The surface covered by the modelled nanobody on the COG5614 bacteriophage head-tail adaptor was made up of β-strands and neighbouring loops, with charged, polar and nonpolar side chains lying close together. All structures here were calculated, and every gain or loss was likewise a computational estimate rather than a measurement.

Target sequence: MRIGDKKGSDISSSTMTRRVELYAPTRTSDGEGGYTTTFALQETVWGDFRPAQSTRALLEAELTFYQDAKVYIRYGTTISDTYQLKVEGKTYTIHSINDVDNQHRFLEINMNG

Starting nanobody: QVQLQESGGGLEQAGDSLRLSCAASGLTFRLYSMGWFRQAPGKEREFVAYINSDGGSTYYTNSVKGRFTISRDNAKNTVYLQMNSLKPEDTAVYYCARPVGTINPGSPDNVAYWGQGTQVTVSS

Modelled complex:
Amino acid sequence: MRIGDKKGSDISSSTMTRRVELYAPTRTSDGEGGYTTTFALQETVWGDFRPAQSTRALLEAELTFYQDAKVYIRYGTTISDTYQLKVEGKTYTIHSINDVDNQHRFLEINMNG
Amino acid sequence: QVQLQESGGGLEQAGDSLRLSCAASGLTFRLYSMGWFRQAPGKEREFVAYINSDGGSTYYTNSVKGRFTISRDNAKNTVYLQMNSLKPEDTAVYYCARPVGTINPGSPDNVAYWGQGTQVTVSS
């Protein structure tokens, strides 16, 4: 398991210098009991974007690529783990969201691009 | 501190229905996907059902598909498992789970928090 947050106290409004586009899912029935999901821009917020080194993990039956990037946004932002984020032109899929130190100030979003 | 507390287990006859509840505290519940796992005697803990954070997507193991329904109420910080058409092979301890994230959430190794479990026993 990845360590998600080493120092939550170094996050402040002054470190939130990147535009983070929040794309919300829209589900449309495919007529066969399933859904097609598309994403539409909901809003753009400021965030503290922390690109991390690419990590490639080759698991036998579960081959995955982990490009473990993080972004911090304000707690009150409307978001769920079904959203996609776009930061500096790159689209990311969320794999976890955490309330930093349970202080209801910032959300830590761990994501793959 | 995160706590997941299951309730609603019991002894049922085959064909009956049962609803399990899991009350969550110590987390901002609306942010997290949730799941149900079960462990029969002598077996490994196995995935049963998963629901994403806003309830828009659900997934089930094949043996329960069409019989079990996972749901959630984010205003009450509660996830549910409605179990219909129960079979003796559904006998197990059922665990509420909060997965680490969306990657392989059906693996027990990817669960951040477990409940204490509630026993469901189905007699033929």
């Amino acid at each position: 398991m990845r360590i998600g947050d080493k120092k939550g106290s170094d996050i402040s409004s002054s470190t939130m210098t990147r535009r983070v586009e929040l794309y919300a899912p829209t589900r449309t029935s495919d007529g066969e009991g399933g859904y097609t999901t598309t994403f539409a821009l909901q809003e753009t917020v400021w965030g503290d974007f922390r690109p991390a080194q690419s990590t490639r993990a080759l698991l036998e039956a579960e081959l995955t690529f982990y490009q473990d990037a993080k972004v911090y946004i304000r707690y009150g932002t409307t978001i769920s783990d079904t959203y996609q984020l776009k930061v500096e032109g790159k689209t990311y899929t969320i794999h976890s969201i955490n309330d930093v130190d349970n202080q209801h100030r910032f959300l830590e979003i761990n994501m793959n691009g | 501190q995160v706590q997941l507390q299951e309730s609603g287990g019991g002894l049922e006859q085959a064909g009956d229905s049962l609803r399990l509840s899991c009350a969550a505290s110590g987390l901002t519940f609306r942010l997290y996907s949730m799941g149900w796992f079960r462990q029969a005697p002598g077996k490994e803990r196995e995935f049963v059902a998963y629901i994403n954070s806003d309830g828009g997507s659900t997934y089930y193991t094949n043996s329960v598909k069409g019989r079990f329904t996972i749901s959630r109420d984010n205003a009450k910080n509660t996830v549910y498992l409605q179990m219909n058409s129960l079979k003796p092979e559904d006998t197990a301890v059922y665990y509420c789970a909060r997965p680490v994230g969306t990657i392989n959430p059906g693996s027990p190794d990817n669960v951040a928090y477990w409940g204490q479990g509630t026993q469901v026993t189905v007699s033929s």

Residues were numbered sequentially along each chain, without an antibody scheme. Each mutant was made from, and compared with, the best design so far, called the parent sequence. All swaps lay in the nanobody's binding loops (CDRs).

## Mutant 1: S33H/N52P

S33H/N52P, in CDR1 and CDR2, gave a poorer predicted binder. Neither the starting nanobody nor the mutant could be placed reliably on the target, so no contact could explain the result.

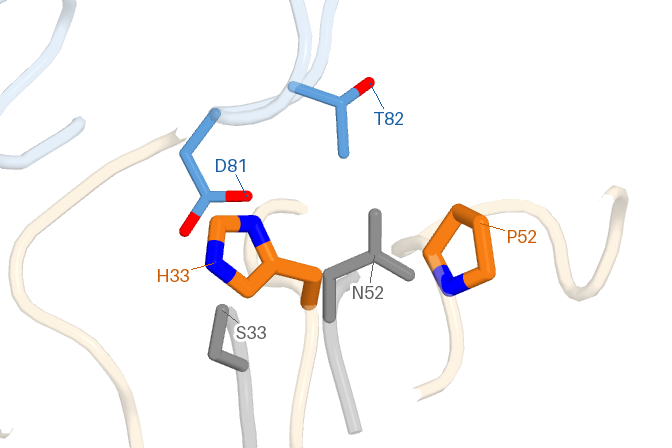
S33H/N52P, with old side chains in gray, new ones in orange, and target Asp81 and Thr82 in blue. Throughout, dashed lines are the polar contacts of just the one model drawn; the discussion ignores those that don't recur across predictions.

## Mutant 2: T28N/V100Q

With T28N/V100Q, the nanobody was again a poorer predicted binder. The new amides in CDR1 and CDR3 could in principle donate and accept hydrogen bonds, but no dependable binding mode emerged.

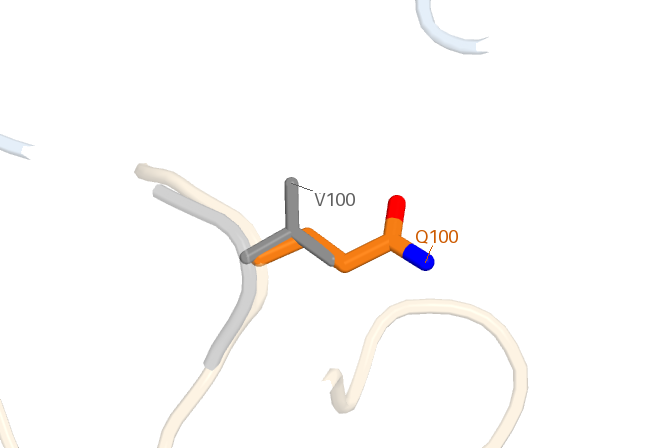
V100Q, with the old binder laid onto the new pose and no target residue close enough to draw.

## Mutant 3: G26N/Y32F

The CDR1 pair G26N/Y32F also made a poorer predicted binder. It replaced a flexible glycine and removed a tyrosine hydroxyl, and the nanobody's placement remained uncertain.

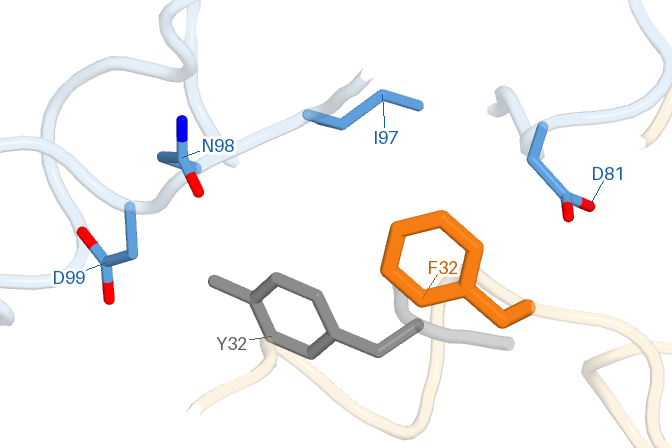
Y32F with target Asp81, Ile97, Asn98 and Asp99.

## Mutant 4: Y32F/N104S

Y32F/N104S yielded a poorer predicted binder, still without a defined interface. Here the loss of the hydroxyl accompanied a shorter polar side chain in CDR3, so Y32F could not be judged alone.

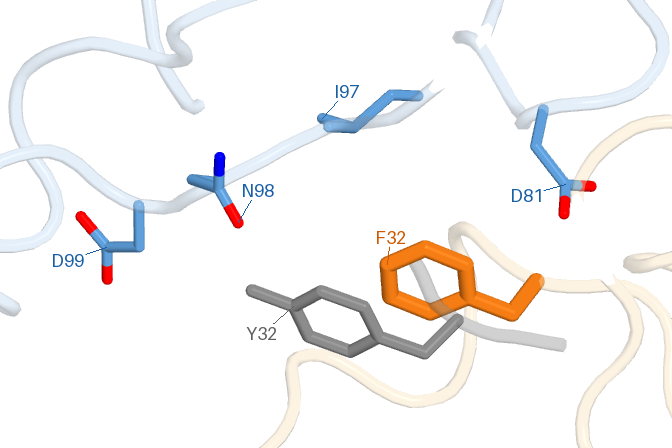
Y32F beside target Asp81 and Ile97 to Asp99.

## Mutant 5: R30I/I103Y

The R30I/I103Y mutant was a poorer predicted binder as well. Removing a positive charge from CDR1 and adding an aromatic ring to CDR3 left the orientation unresolved, and the starting nanobody remained the parent sequence.

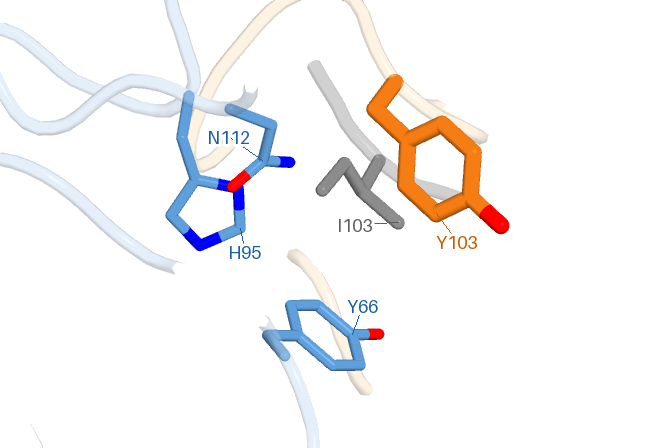
I103Y with target Tyr66, His95 and Asn112.

## Mutant 6: L31R/G56I

L31R/G56I produced a far better predicted binder and became the parent sequence. The nanobody now had a well-defined position. In CDR1, Arg31 hydrogen-bonded to the backbone of target Tyr75 and Thr77, lay against target Ile97 and Leu107, and formed a backbone-to-backbone hydrogen bond with target Asp81. In CDR2, Ile56 rested on target Arg27.

Arginine plausibly suited this site because its guanidinium group can donate hydrogen bonds to loop carbonyls, which leucine cannot, while its aliphatic stem covers nonpolar strand residues. Isoleucine supplied a packing surface that glycine lacks. Because the swaps arrived together, neither could take sole credit.

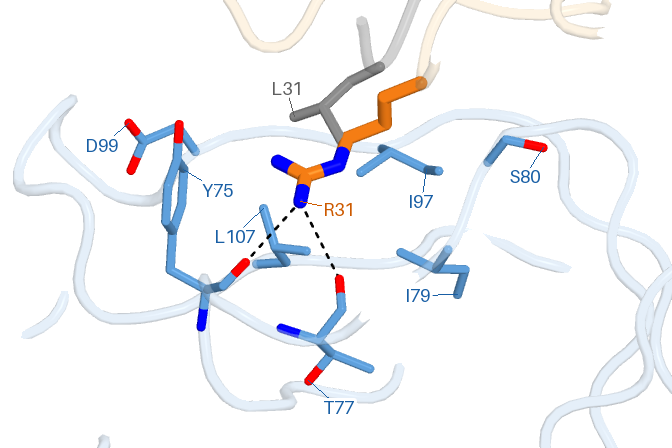
L31R among target residues including Tyr75, Thr77, Ile97 and Leu107.

## Mutant 7: R98Y/I103Q

The CDR3 swaps R98Y/I103Q made a much poorer predicted binder. Arg98 had only grazed target Ile97 and Asn98, whereas Tyr98 hydrogen-bonded to the Ile97 backbone. Gln103 kept its predecessor's packing against target His95 and added a hydrogen bond to it.

The nanobody also shifted, gaining hydrogen bonds to target Ile79, Asp81 and Asn102. It lost those from Thr28 to target Tyr75 and from the Ser33 side chain to target Asp81, along with the packing of Asn52 against target Thr82. These exchanges did not readily explain so large a decline, and showed that new hydrogen bonds need not improve a prediction.

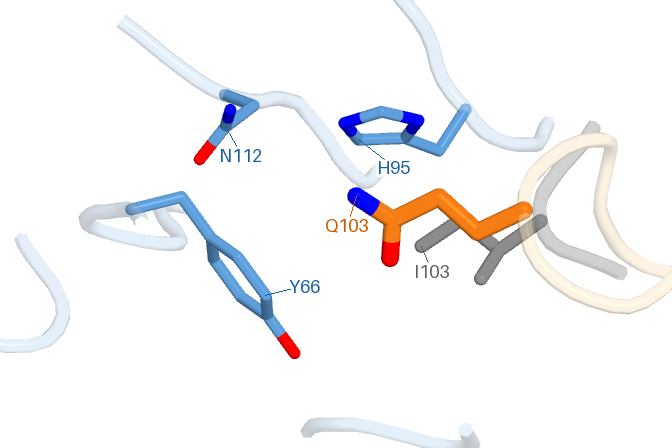
I103Q with target Tyr66, His95 and Asn112.

## Mutant 8: Y32A/S33G

Y32A/S33G left the nanobody a far poorer predicted binder, with no reliable placement. Tyr32 had lain against target Ile97, and Ser33 had hydrogen-bonded to target Asp81 through both backbone and side chain. Trimming both residues probably removed packing and loosened CDR1 next to Arg31.

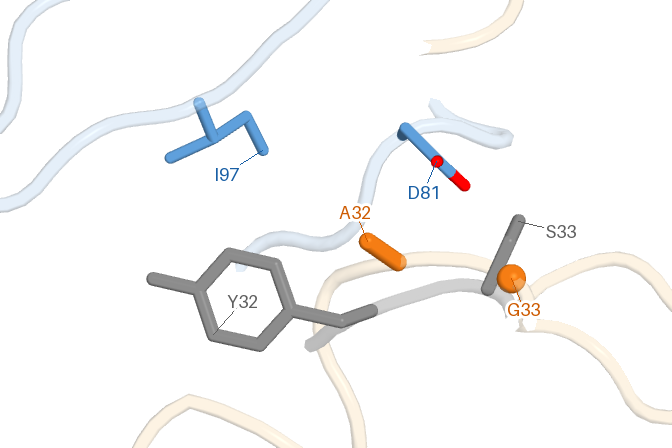
Y32A/S33G with target Asp81 and Ile97.

## Mutant 9: Y32F/S57P

Y32F/S57P likewise gave a much poorer predicted binder of uncertain orientation. Phenylalanine retained the ring that had met target Ile97, and Ser57 had scarcely reached target Arg27, so the contacts offered little explanation. Either the missing hydroxyl or proline's constraint on the CDR2 backbone may have mattered.

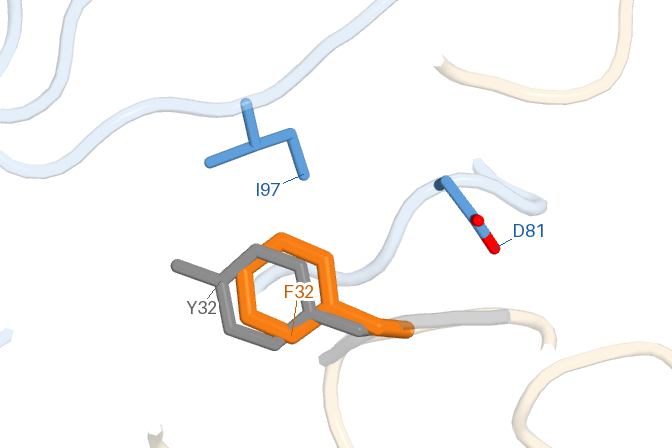
Y32F with target Asp81 and Ile97.

## Mutant 10: Y32T/R98D

Carrying Y32T/R98D, the nanobody was a far poorer predicted binder and lost its defined interface. Threonine was probably too small to replace the Tyr32 ring against target Ile97. Asp98 also reversed a charge that had sat near target Ile97 and Asn98.

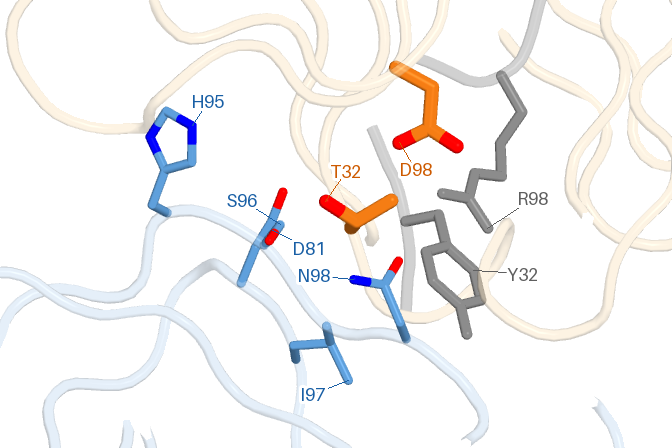
Y32T/R98D with target Asp81 and His95 to Asn98.

## Mutant 11: N52S/I103K

N52S/I103K was a better predicted binder, and both swaps were carried forward. Lys103 packed against target His95, as isoleucine had, and also formed a salt bridge with target Asp68. Lysine seemed well matched here, offering a hydrocarbon stem to the ring and a charged tip to the acid.

In CDR2, Ser52 made no lasting contact where Asn52 had touched target Thr82, while Arg31 in CDR1 gained packing against target Ser80. The salt bridge was a plausible source of the gain, although no mutant isolated it.

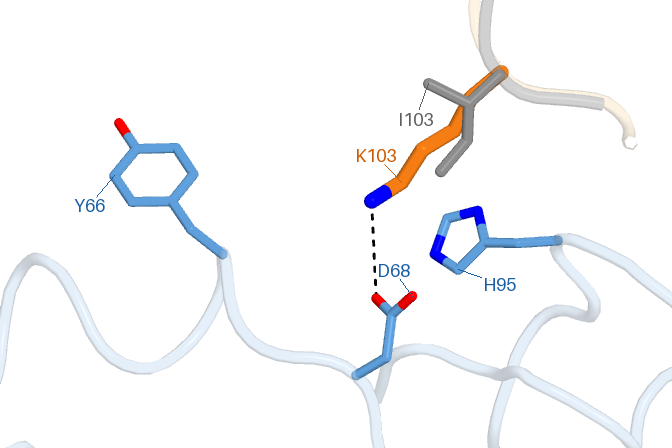
I103K with target Tyr66, Asp68 and His95.

## Mutant 12: I56G/K103D

I56G/K103D resulted in a far poorer predicted binder that could not be positioned with confidence. Glycine removed the side chain resting on target Arg27. Aspartate put a negative charge where Lys103 had paired with target Asp68, presumably turning attraction into repulsion.

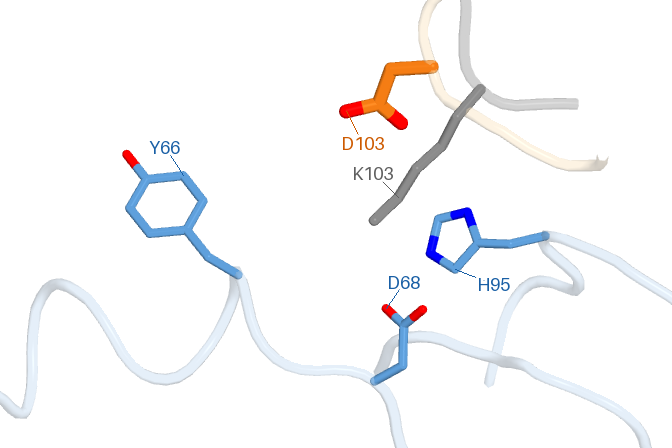
K103D laid onto the earlier design's pose, with target Tyr66, Asp68 and His95.

## Mutant 13: R31Q/D54L

The R31Q/D54L mutant was a much poorer predicted binder, lacking a settled binding mode. Glutamine, shorter and uncharged, probably could not reproduce the bonds from Arg31 to the backbone of target Tyr75 and Thr77. Asp54 had only brushed target Thr82, but making it hydrophobic may have carried its own cost.

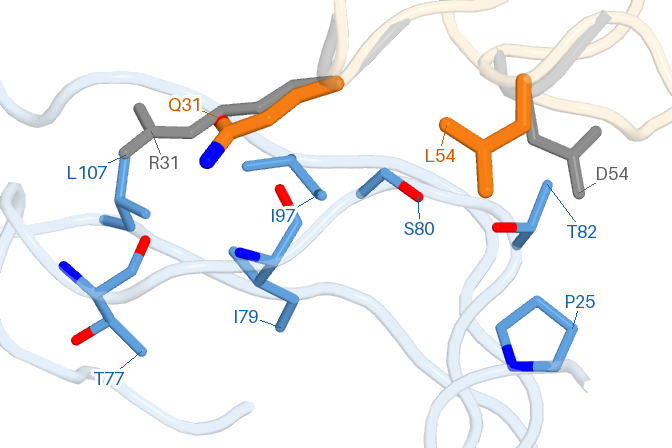
R31Q/D54L laid onto the earlier design's pose, with target residues including Thr77, Ser80, Thr82 and Leu107.

## Mutant 14: R31F/I56G

R31F/I56G gave a far poorer predicted binder, which sat differently on the target. Phe31 kept the backbone hydrogen bond with target Asp81 and packed against target Ile97 and Leu107, but the bonds to target Tyr75 and Thr77 were gone. This suggested that nonpolar bulk alone was insufficient at position 31, though Gly56 simultaneously gave up the contact with target Arg27.

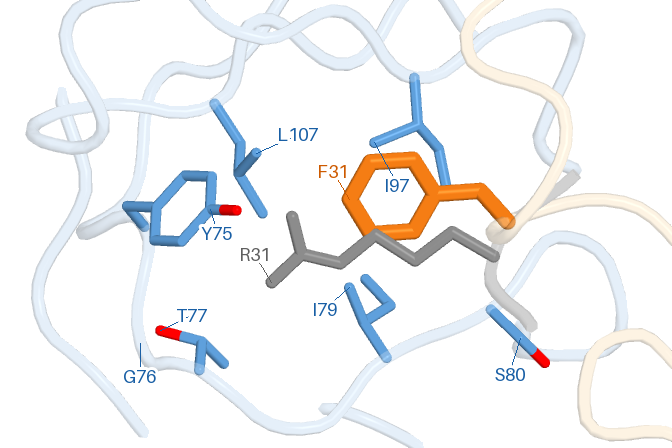
R31F among target residues including Tyr75, Thr77, Ile97 and Leu107.

## Mutant 15: S53G/K103V

With S53G/K103V, the nanobody became a much poorer predicted binder whose position was uncertain. Ser53 in CDR2 had hydrogen-bonded to target Ser80 and Asp81. Glycine lacked the necessary hydroxyl, and valine could not form a salt bridge with target Asp68, so either loss could have contributed.

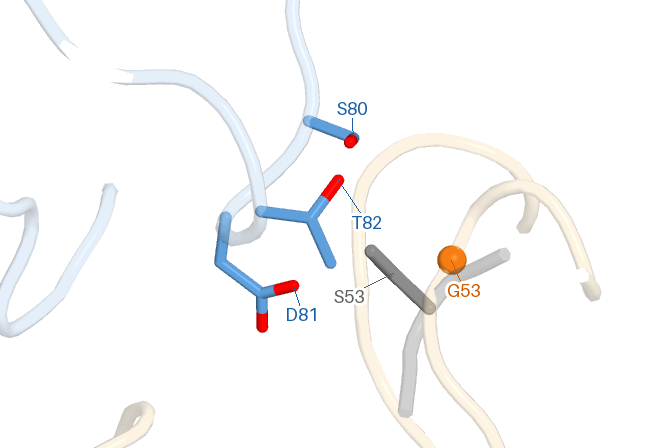
S53G with target Ser80, Asp81 and Thr82.

## Mutant 16: S33T/S52D

S33T/S52D also made a far poorer predicted binder, without a trustworthy interface. The earlier contacts did not explain this, since Ser33 had bonded to target Asp81 only through its backbone and Ser52 had no steady partner. One possibility was that Asp52 brought a negative charge too close to that target acid.

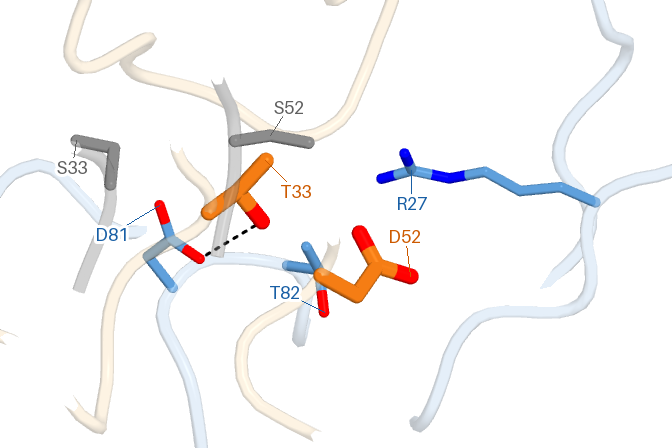
S33T/S52D with target Arg27, Asp81 and Thr82.

## Mutant 17: S53R/K103S

The pair S53R/K103S produced a much poorer predicted binder with no clear orientation. Arginine may have been too large for the place of Ser53 beside target Ser80 and Asp81. Serine at position 103 had neither the charge nor the reach with which lysine had met target Asp68.

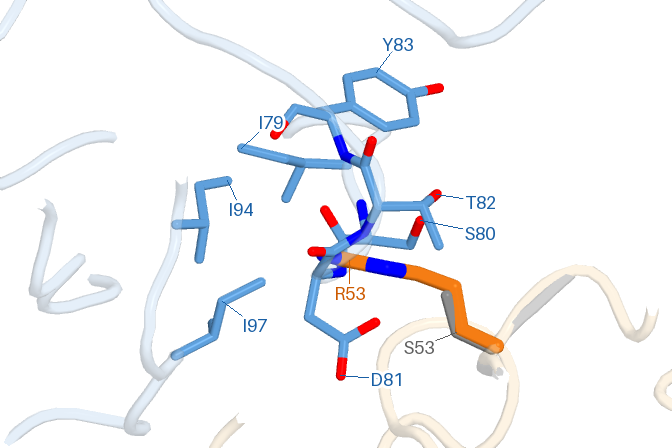
S53R laid onto the earlier design's pose, with target Ile79 to Tyr83, Ile94 and Ile97.

## Mutant 18: T28D/S33L

T28D/S33L, both in CDR1, yielded a better predicted binder, which became the parent sequence. Thr28 had hydrogen-bonded to target Tyr75, whereas Asp28 made only glancing contact with it. Leu33 preserved the backbone hydrogen bond to target Asp81, which required no side-chain hydroxyl. The contacts therefore did not account for the improvement.

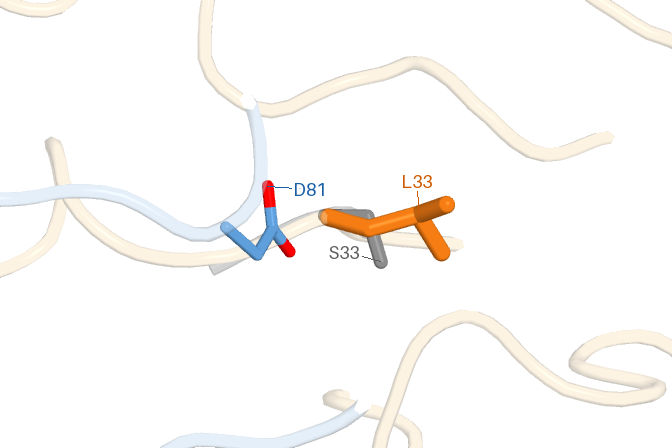
S33L with target Asp81.

## Mutant 19: R31H/I56W

R31H/I56W was a far poorer predicted binder and could not be placed reliably. Histidine probably lacked the reach of Arg31, which had bonded to the backbone of target Tyr75 and Thr77 while lying against Ser80 and Leu107. Tryptophan may have crowded the site where Ile56 had met target Arg27 and Tyr35.

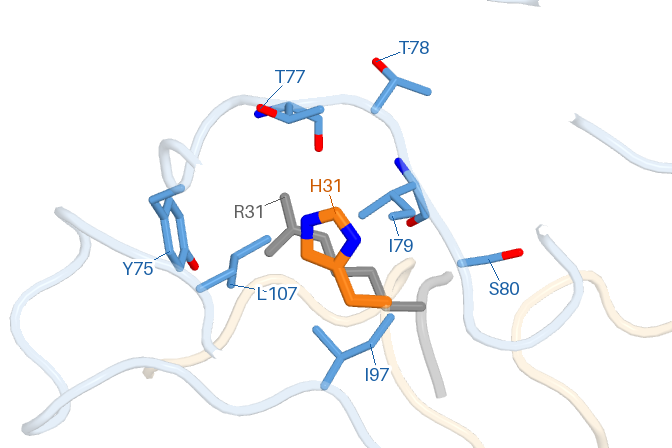
R31H among target residues including Tyr75, Thr77, Ser80 and Leu107.

## The resulting interface

Mutant 18 was the best design overall and a far better predicted binder than the start. It carried T28D/L31R/S33L/N52S/G56I/I103K, and its interface was modelled with confidence.

Final sequence: QVQLQESGGGLEQAGDSLRLSCAASGLDFRRYLMGWFRQAPGKEREFVAYISSDGISTYYTNSVKGRFTISRDNAKNTVYLQMNSLKPEDTAVYYCARPVGTKNPGSPDNVAYWGQGTQVTVSS

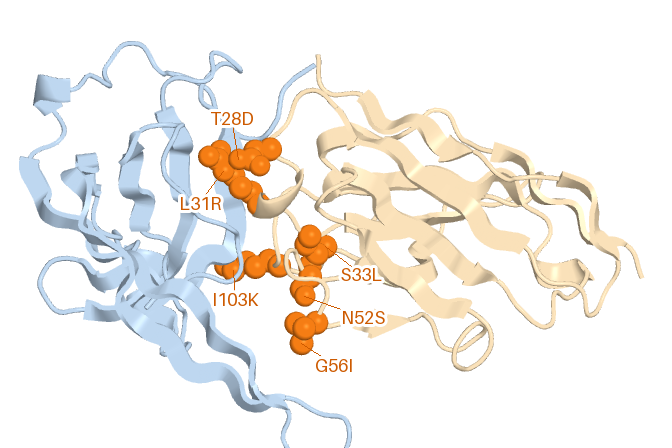
The whole final complex, with the target in pale blue, the binder in pale orange and side chains that differ from the start as orange spheres.

The predictions favored a binder that engaged the target's backbone as well as its side chains. In CDR1, this meant a long hydrogen-bond donor, Arg31, reaching the target loop at Tyr75 and Thr77, and the Tyr32 ring against target Ile97. Positions 31 and 33 held target Asp81 through their backbones, with leucine accepted at 33.

In CDR2, the favored design set the small, polar Ser53 beside target Ser80 and Asp81, the acidic Asp54 in a salt bridge with target Arg27, and the aliphatic Ile56 against target Arg27 and Tyr35. In CDR3, Thr102 touched target Asp81 and bonded to the backbone of target Ile94 and His95, while the long, positive Lys103 spanned target His95 and Asp68.

Because swaps always came in pairs, preferences at single positions remained inferences. Within that limit, the predictions argued against replacing Arg31 or Tyr32, using glycine or a very bulky residue at 53 or 56, placing an acid at 52, or removing the positive charge at 103.